The target is a short-chain dehydrogenase.

Target sequence: MHIVITGANRGIGLALTQYYLAQGHKVTAVCRQNSSALEATQAHIISNIDMSNEATLTDLTHQLQDQSIDILINNAGILHSETLHEFNSNTIEQQFQVNALAPINVTRMLLPQLHSGSKVAVITSRMGSIADNGSGGYYGYRMSKAALNAGAKSLAIDLAPQGISVAILHPGFVQTDMVGHAGDISAETAAQRLAARIENLKPENTGTFWHSNGEVLPW

Starting minibinder sequence: GKTYTFENVFALMAFVRANRDKFTREEVLDIARQFLREHPSEDLKSVVGAFLLQHLYGDENGTVYL

Predicted starting complex, target first:
């Protein structure tokens, strides 16, 4: 299979890249900036792709124009915070552009490369759940991930007639090199669990909001 | 080591920020783990994770690239 992964240069994106390569698949790793960890893999690397800049997304589509895509994983994201007392509309807008709008743009622009049986995954967050929000705060991030959930649900509905299914996935509280032992699960375990959700994705469960562990999350 | 308790996640965040120069990275992570053991919630795990990422790895503008 050919798997395309955005935000592939570190964290969960890198772990997914390594996972699919270890399974014998072709991976195209899309990133804003390359990394030595990504260079050390056998992935095909497309760098200088900025999710907030549609011109770079056009370059991405041009580089992939002759290739078929079996799985598209929209993983790229940014995180910022805002409070009512230190509010910042610019960081809210940036998080919307990268976290919510870009997955829709990437998917629609690569749609000619998808086929019946192709799968799309968006990496969202439990923090985007309105029902689960008990702590408040993080206005931009929560808004952007809720918007992604809504957009990805529409995408699932609109692509179903073409035989393309969409998974909306929260990875869990992951032990990346940035959070260390404070996280619940390793990046390798998160990648395995996310891949299992994508493997089990089918027309009957398209547009479902899952925890990587298989639980259905509340919107 | 000394045990720290907090009424809520905002108290944890304020304490860690005010004492940035007093704790190593590993000590901050241990404080966060203790808080989550005392306040078991999936929403709070996500919020504490976001805080740790920003506090420890945010760029000069406070942005974390995930």
């Amino acid at each position: 299979m050919h798997i395309v992964i955005t935000g592939a240069n570190r964290g969960i994106g890198l772990a997914l890249t390594q996972y699919y390569l270890a399974q014998g698949h072709k991976v195209t790793a899309v990133c804003r900036q390359n990394s030595s960890a990504l260079e050390a893999t056998q992935a095909h690397i497309i760098s200088n792709i900025d999710m907030s800049n549609e011109a770079t997304l056009t370059d991405l589509t041009h580089q992939l124009q002759d290739q078929s895509i079996d799985i598209l994983i929209n993983n790229a994201g940014i995180l910022h915070s805002e409070t009512l007392h230190e509010f910042n509309s610019n960081t809210i807008e940036q998080q919307f552009q990268v976290n919510a709008l870009a997955p829709i743009n990437v998917t629609r622009m690569l749609l000619p490369q998808l086929h019946s049986g192709s799968k799309v995954a968006v990496i969202t967050s439990r923090m985007g759940s309105i029902a689960d929000n008990g702590s408040g705060g993080y206005y931009g991030y929560r808004m952007s991930k809720a918007a992604l959930n809504a957009g990805a649900k529409s995408l699932a509905i609109d692509l179903a007639p073409q035989g393309i299914s969409v998974a909306i996935l929260h990875p869990g509280f992951v032990q990346t090199d940035m959070v260390g032992h404070a996280g619940d699960i390793s990046a390798e375990t998160a990648a395995q669990r996310l891949a299992a959700r994508i493997e089990n994705l089918k027309p009957e469960n398209t547009g479902t909001f899952w925890h990587s562990n298989g639980e259905v999350l509340p919107w | 080591g000394k045990t720290y308790t907090f009424e809520n996640v905002f108290a944890l965040m304020a304490f860690v920020r005010a004492n940035r120069d007093k704790f190593t990275r590993e000590e901050v992570l241990d404080i966060a783990r203790q808080f989550l053991r005392e306040h078991p919630s999936e929403d709070l795990k996500s919020v504490v994770g976001a805080f740790l990422l920003q506090h420890l790895y945010g760029d000069e503008n406070g942005t974390v690239y995930l």

All structures and outcomes described here are computed predictions, not laboratory measurements.

## Variant 1: position 51

Changing the binder's phenylalanine 51 to proline is predicted to impair binding severely. Phe51 sits in helix 3, where its backbone hydrogen-bonds to the target's Tyr138. With proline, the binder cannot be placed reliably on the target, plausibly because proline lacks an amide hydrogen and distorts the helix. The starting design remains the current lead.

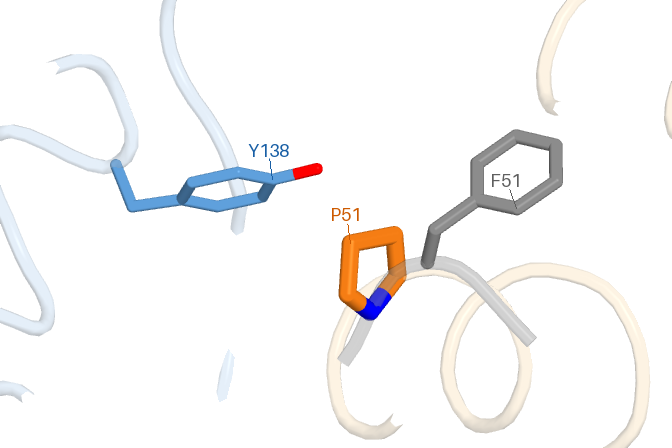
Phenylalanine 51 to proline near target Tyr138, with the old side chain in gray, the new in orange and the target in blue. The close-ups each come from a single predicted structure, whose polar contacts are dashed; the text follows the consensus of the predictions, so the two can differ.

## Variant 2: position 29

Editing leucine 29 to valine, in helix 2, is predicted to improve binding. Leucine rests against the target's Val179 and His181, whereas valine meets His181 and Ala182. The shorter side chain may let the helix settle more comfortably against this target loop. This variant becomes the current lead.

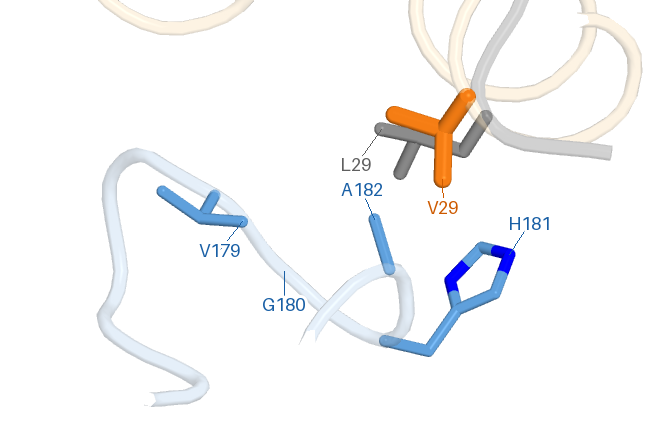
Leucine 29 to valine, beside target Val179, His181 and Ala182.

## Variant 3: positions 33, 47 and 61

Together, arginine 33 to lysine, valine 47 to glutamate and asparagine 61 to aspartate are predicted to impair binding greatly. Lys33 loses the target's Ala182, Asp61 keeps the backbone hydrogen bond to target His80, and Glu47 gains a hydrogen bond to target Ser135 and a salt bridge with Arg142. The binder's Asp43 already pairs with that arginine, so the acids may compete, but no single edit can be blamed. None is kept.

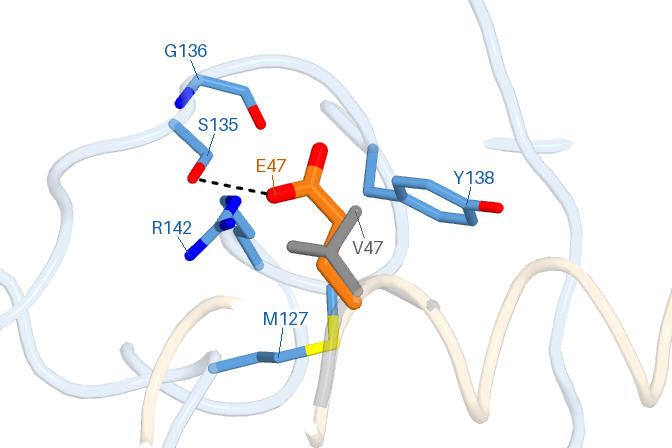
Valine 47 to glutamate, near target Ser135, Tyr138 and Arg142.

## Variant 4: position 51

The edit of phenylalanine 51 to valine is predicted to impair binding and is dropped. The backbone hydrogen bond to the target's Tyr138 gives way to a glancing contact. Valine, like proline, is a poorer helix former than phenylalanine, so both results may reflect a need for regular helical geometry.

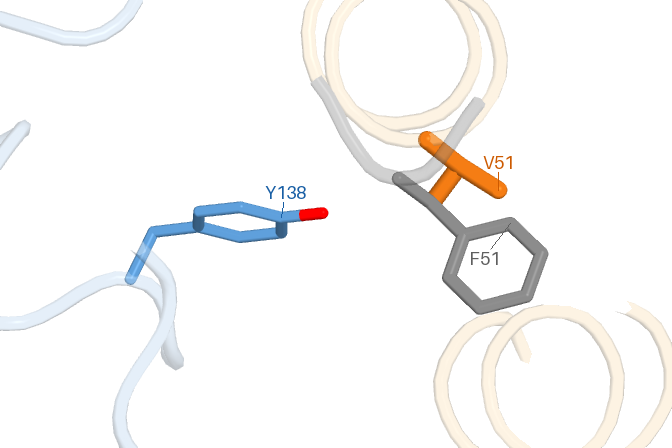
Phenylalanine 51 to valine, beside target Tyr138.

## Variant 5: position 43

Predicted binding improves on changing aspartate 43 to glutamate in helix 3. Both acids hydrogen-bond to the target's Gly134 and Ser135 and form a salt bridge with its Arg142. Glutamate's extra methylene appears to preserve these interactions while easing repulsion from target Asp132. Glu43 joins Val29 in the current lead.

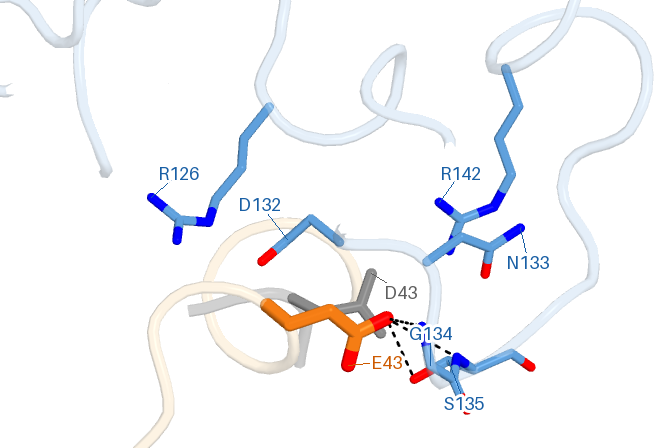
Aspartate 43 to glutamate, among target Asp132, Gly134, Ser135 and Arg142.

## Variant 6: position 46

Changing serine 46 to alanine leaves predicted binding about the same. Both touch the target's Met127 from helix 3, and alanine also meets its Arg126. The hydroxyl seems dispensable, but the current lead keeps serine.

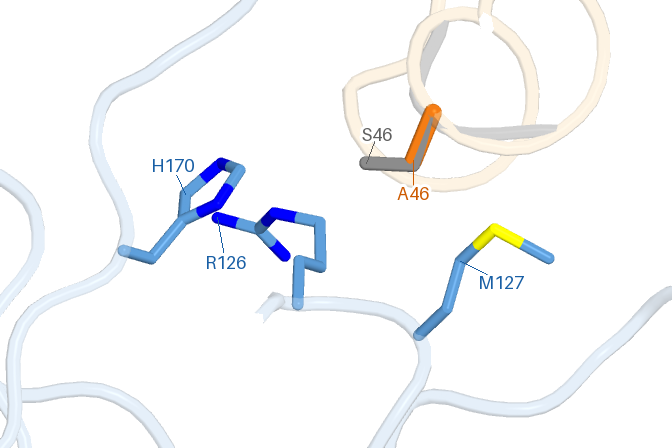
Serine 46 to alanine, near target Arg126 and Met127.

## Variant 7: position 66

At the binder's C-terminus, leucine 66 to phenylalanine makes little predicted difference to binding. Either residue forms a backbone hydrogen bond with the target's Gly77 and nestles against its Ile78, Leu79 and Tyr141. This patch apparently accepts both hydrophobic shapes, and leucine stays.

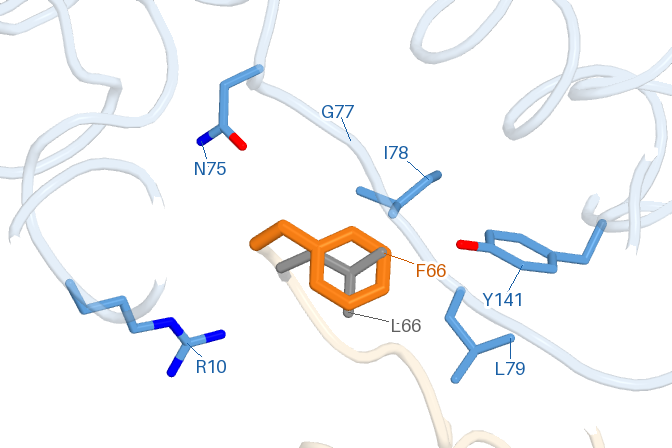
Leucine 66 to phenylalanine, against target Gly77, Ile78, Leu79 and Tyr141.

## Variant 8: position 43

Switching glutamate 43 to histidine is predicted to impair binding. Histidine still touches the target's Gly134 but loses the hydrogen bonds to that loop and the salt bridge with target Arg142. This suggests that the site needs a carboxylate, and Glu43 is retained.

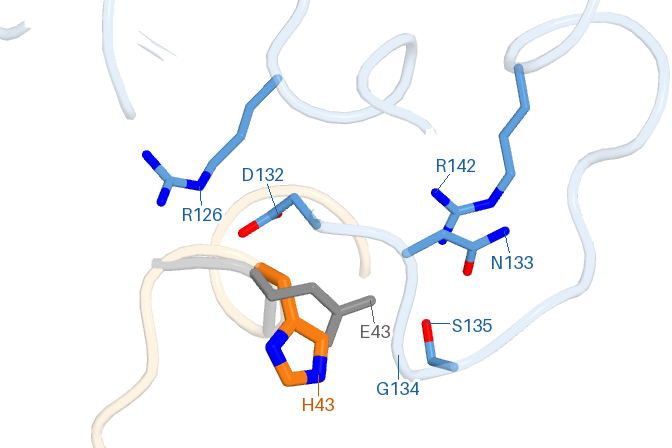
Glutamate 43 to histidine, near target Gly134, Ser135 and Arg142.

## Variant 9: position 57

Predicted binding holds steady after editing tyrosine 57 to glutamate in helix 3. Tyrosine hydrogen-bonds to the target backbone at Asp177 and Met178. Glutamate instead hydrogen-bonds to target Thr176 and forms a salt bridge with Arg10, while still touching Met178. The trade appears even, and tyrosine stays.

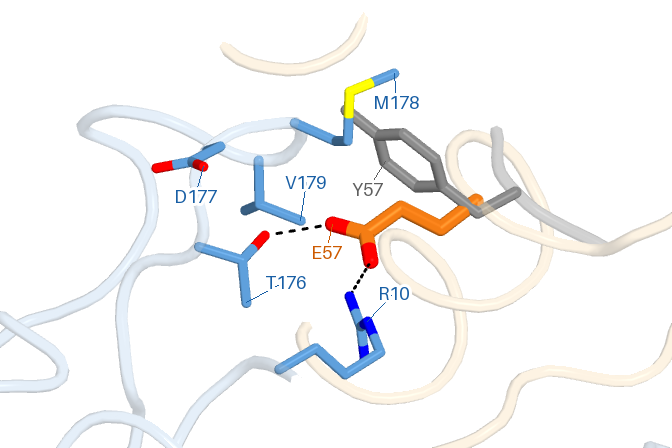
Tyrosine 57 to glutamate, near target Arg10, Thr176 and Met178.

## Variant 10: position 54

Glutamine 54 to glutamate, also in helix 3, is predicted to be neutral for binding and is not adopted. The hydrogen bond to the target's Ser81 persists, and another forms with its Tyr138. The cost of stripping water from a charged group may cancel that gain.

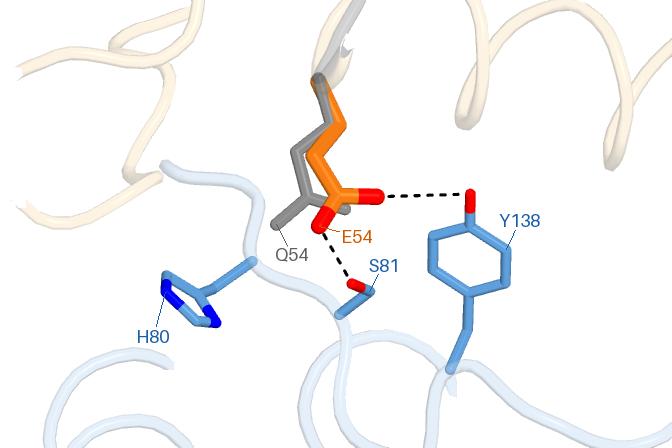
Glutamine 54 to glutamate, beside target Ser81 and Tyr138.

## Variant 11: positions 10, 38 and 54

Combining phenylalanine 10 to histidine, glutamate 38 to arginine and glutamine 54 to threonine is predicted to improve binding. In helix 1, His10 hydrogen-bonds to the backbone of target Ser135, where phenylalanine made no lasting contact. Thr54 gives up the hydrogen bond to target Ser81 but lies against Leu79, His80 and Ser81. Position 38, in helix 2, has no stable target partner before or after. The contributions cannot be separated, and all three edits enter the current lead.

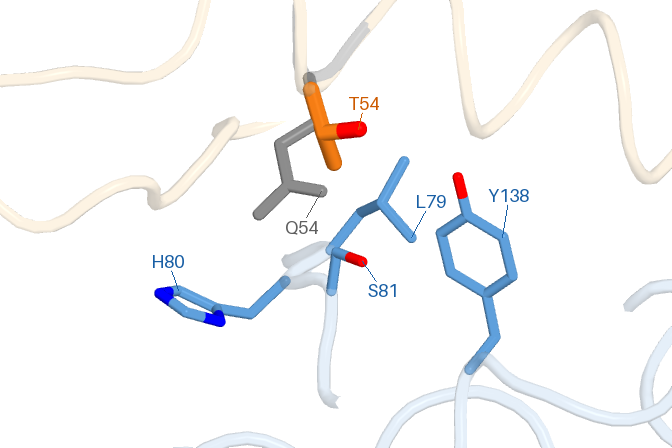
Glutamine 54 to threonine, against target Leu79, His80 and Ser81.

## Variant 12: position 50

Enlarging alanine 50 to arginine is predicted to impair binding. Alanine, midway along helix 3, fits among the target's Leu79, Met127 and Tyr138. Arginine keeps those neighbors and adds a hydrogen bond to target Tyr141, but its bulk and charge probably suit this largely hydrophobic spot poorly. Alanine stays.

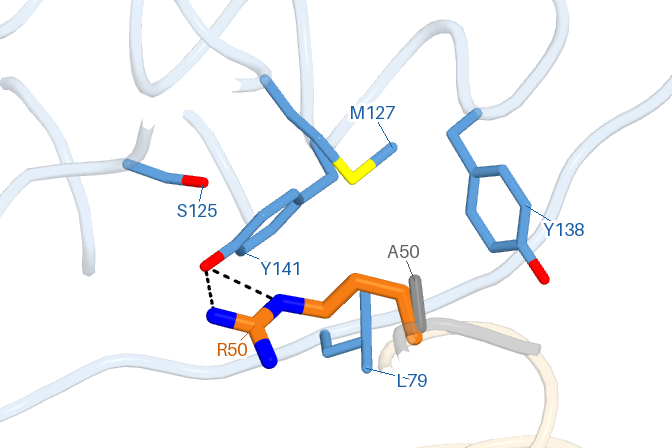
Alanine 50 to arginine, among target Leu79, Met127, Tyr138 and Tyr141.

## Variant 13: position 57

With tyrosine 57 to aspartate, predicted binding is essentially unchanged. A salt bridge with the target's Arg10 replaces the hydrogen bond to its Met178 backbone, much as with glutamate. The edit is not carried forward.

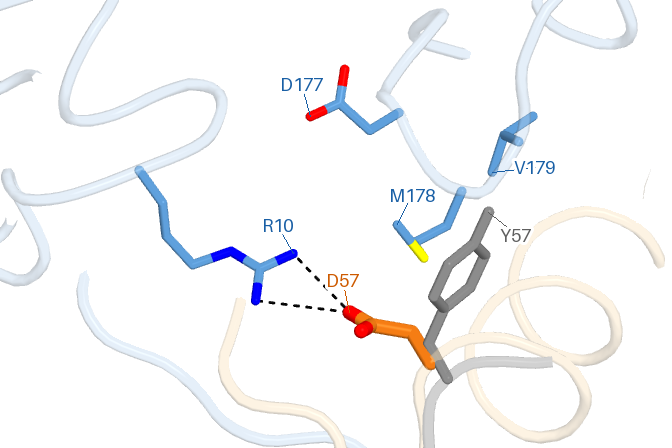
Tyrosine 57 to aspartate, near target Arg10 and Met178.

## Variant 14: position 57

Trimming tyrosine 57 to alanine has no clear effect on predicted binding. Alanine touches the target's Met178 without hydrogen-bonding to it, so neither the ring nor a polar interaction seems essential here. The current lead keeps tyrosine.

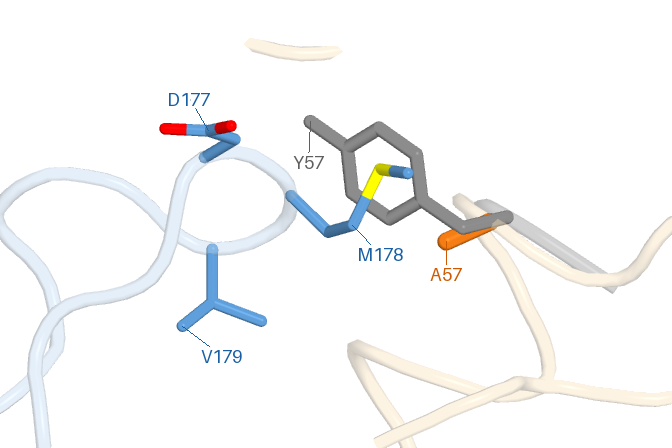
Tyrosine 57 to alanine, beside target Met178.

## Variant 15: positions 46, 54 and 55

Serine 46 to aspartate, threonine 54 to glutamine and histidine 55 to phenylalanine, all in helix 3, are jointly predicted to impair binding. Asp46 gains contact with the target's Arg126 and a hydrogen bond to its His170. Gln54 regains the hydrogen bond to target Ser81 but loses Leu79 and His80, while position 55 still makes no consistent contact. Lost packing or a partly buried charge could be responsible, though neither is tested alone. All three edits are discarded.

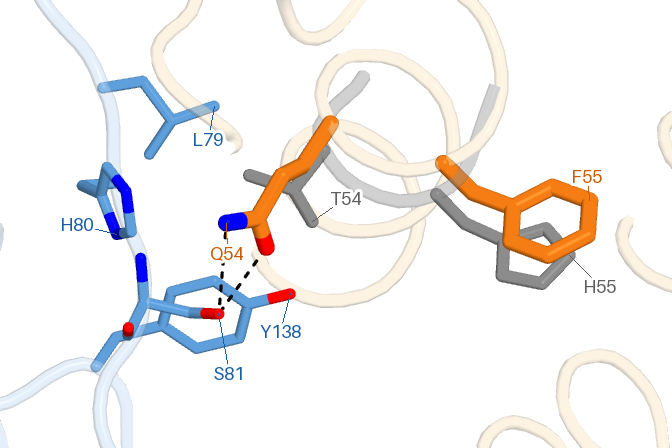
Threonine 54 to glutamine and histidine 55 to phenylalanine, with target Leu79, His80, Ser81 and Tyr138.

## Variant 16: positions 29, 53 and 64

A variant combining valine 29 to isoleucine, leucine 53 to methionine and valine 64 to asparagine is predicted to impair binding. Ile29 only grazes the target loop where valine rested on Ala182, and Met53 loses target Val179. In the binder's tail, Asn64 adds packing and a hydrogen bond at target Leu79. A looser fit at positions 29 and 53 may outweigh that gain, but the individual effects are unknown. The current lead stands.

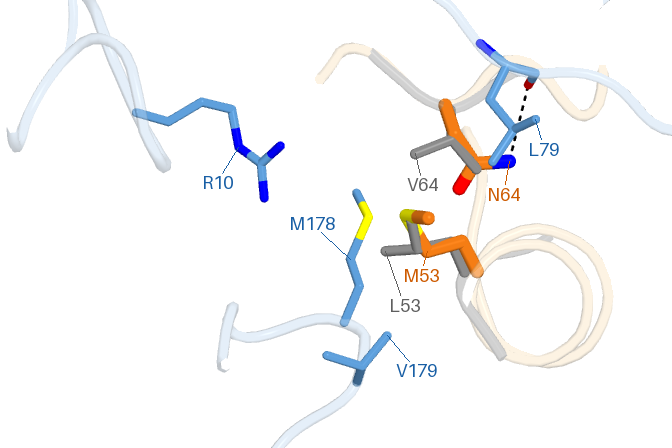
Valine 64 to asparagine and leucine 53 to methionine, near target Leu79, Met178 and Val179.

## The final design

Variant 11 is the best overall and is predicted to bind far better than the starting design. It differs from the start at His10, Val29, Arg38, Glu43 and Thr54.

Final sequence: GKTYTFENVHALMAFVRANRDKFTREEVVDIARQFLRRHPSEELKSVVGAFLLTHLYGDENGTVYL

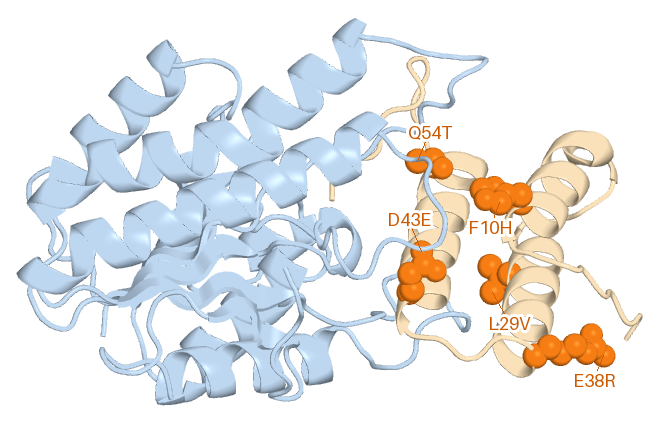
The final complex, with the target in pale blue, the binder in pale orange and side chains that differ from the start as orange spheres.

## What this target wants from a binder

The predictions favor an interface carried by binder helix 3, supported by helix 2 and a tail that pairs with the target backbone at Gly77 and Leu79. They favor an acid at binder position 43, preferably glutamate, to engage target Ser135 and Arg142. On the binder, they also prefer small alanine at 50, helix-compatible phenylalanine at 51 and compact valine at 29. His10, Leu53 and Thr54 have support only from combined edits. Position 46 accepts serine or alanine, 66 accepts leucine or phenylalanine, and 57 tolerates quite different side chains.

The predictions argue against proline or valine at 51, arginine at 50 and histidine at 43, and less certainly against another acid at 47. An added hydrogen bond or salt bridge does not by itself improve predicted binding; the side chain's size and charge apparently must suit its surroundings too.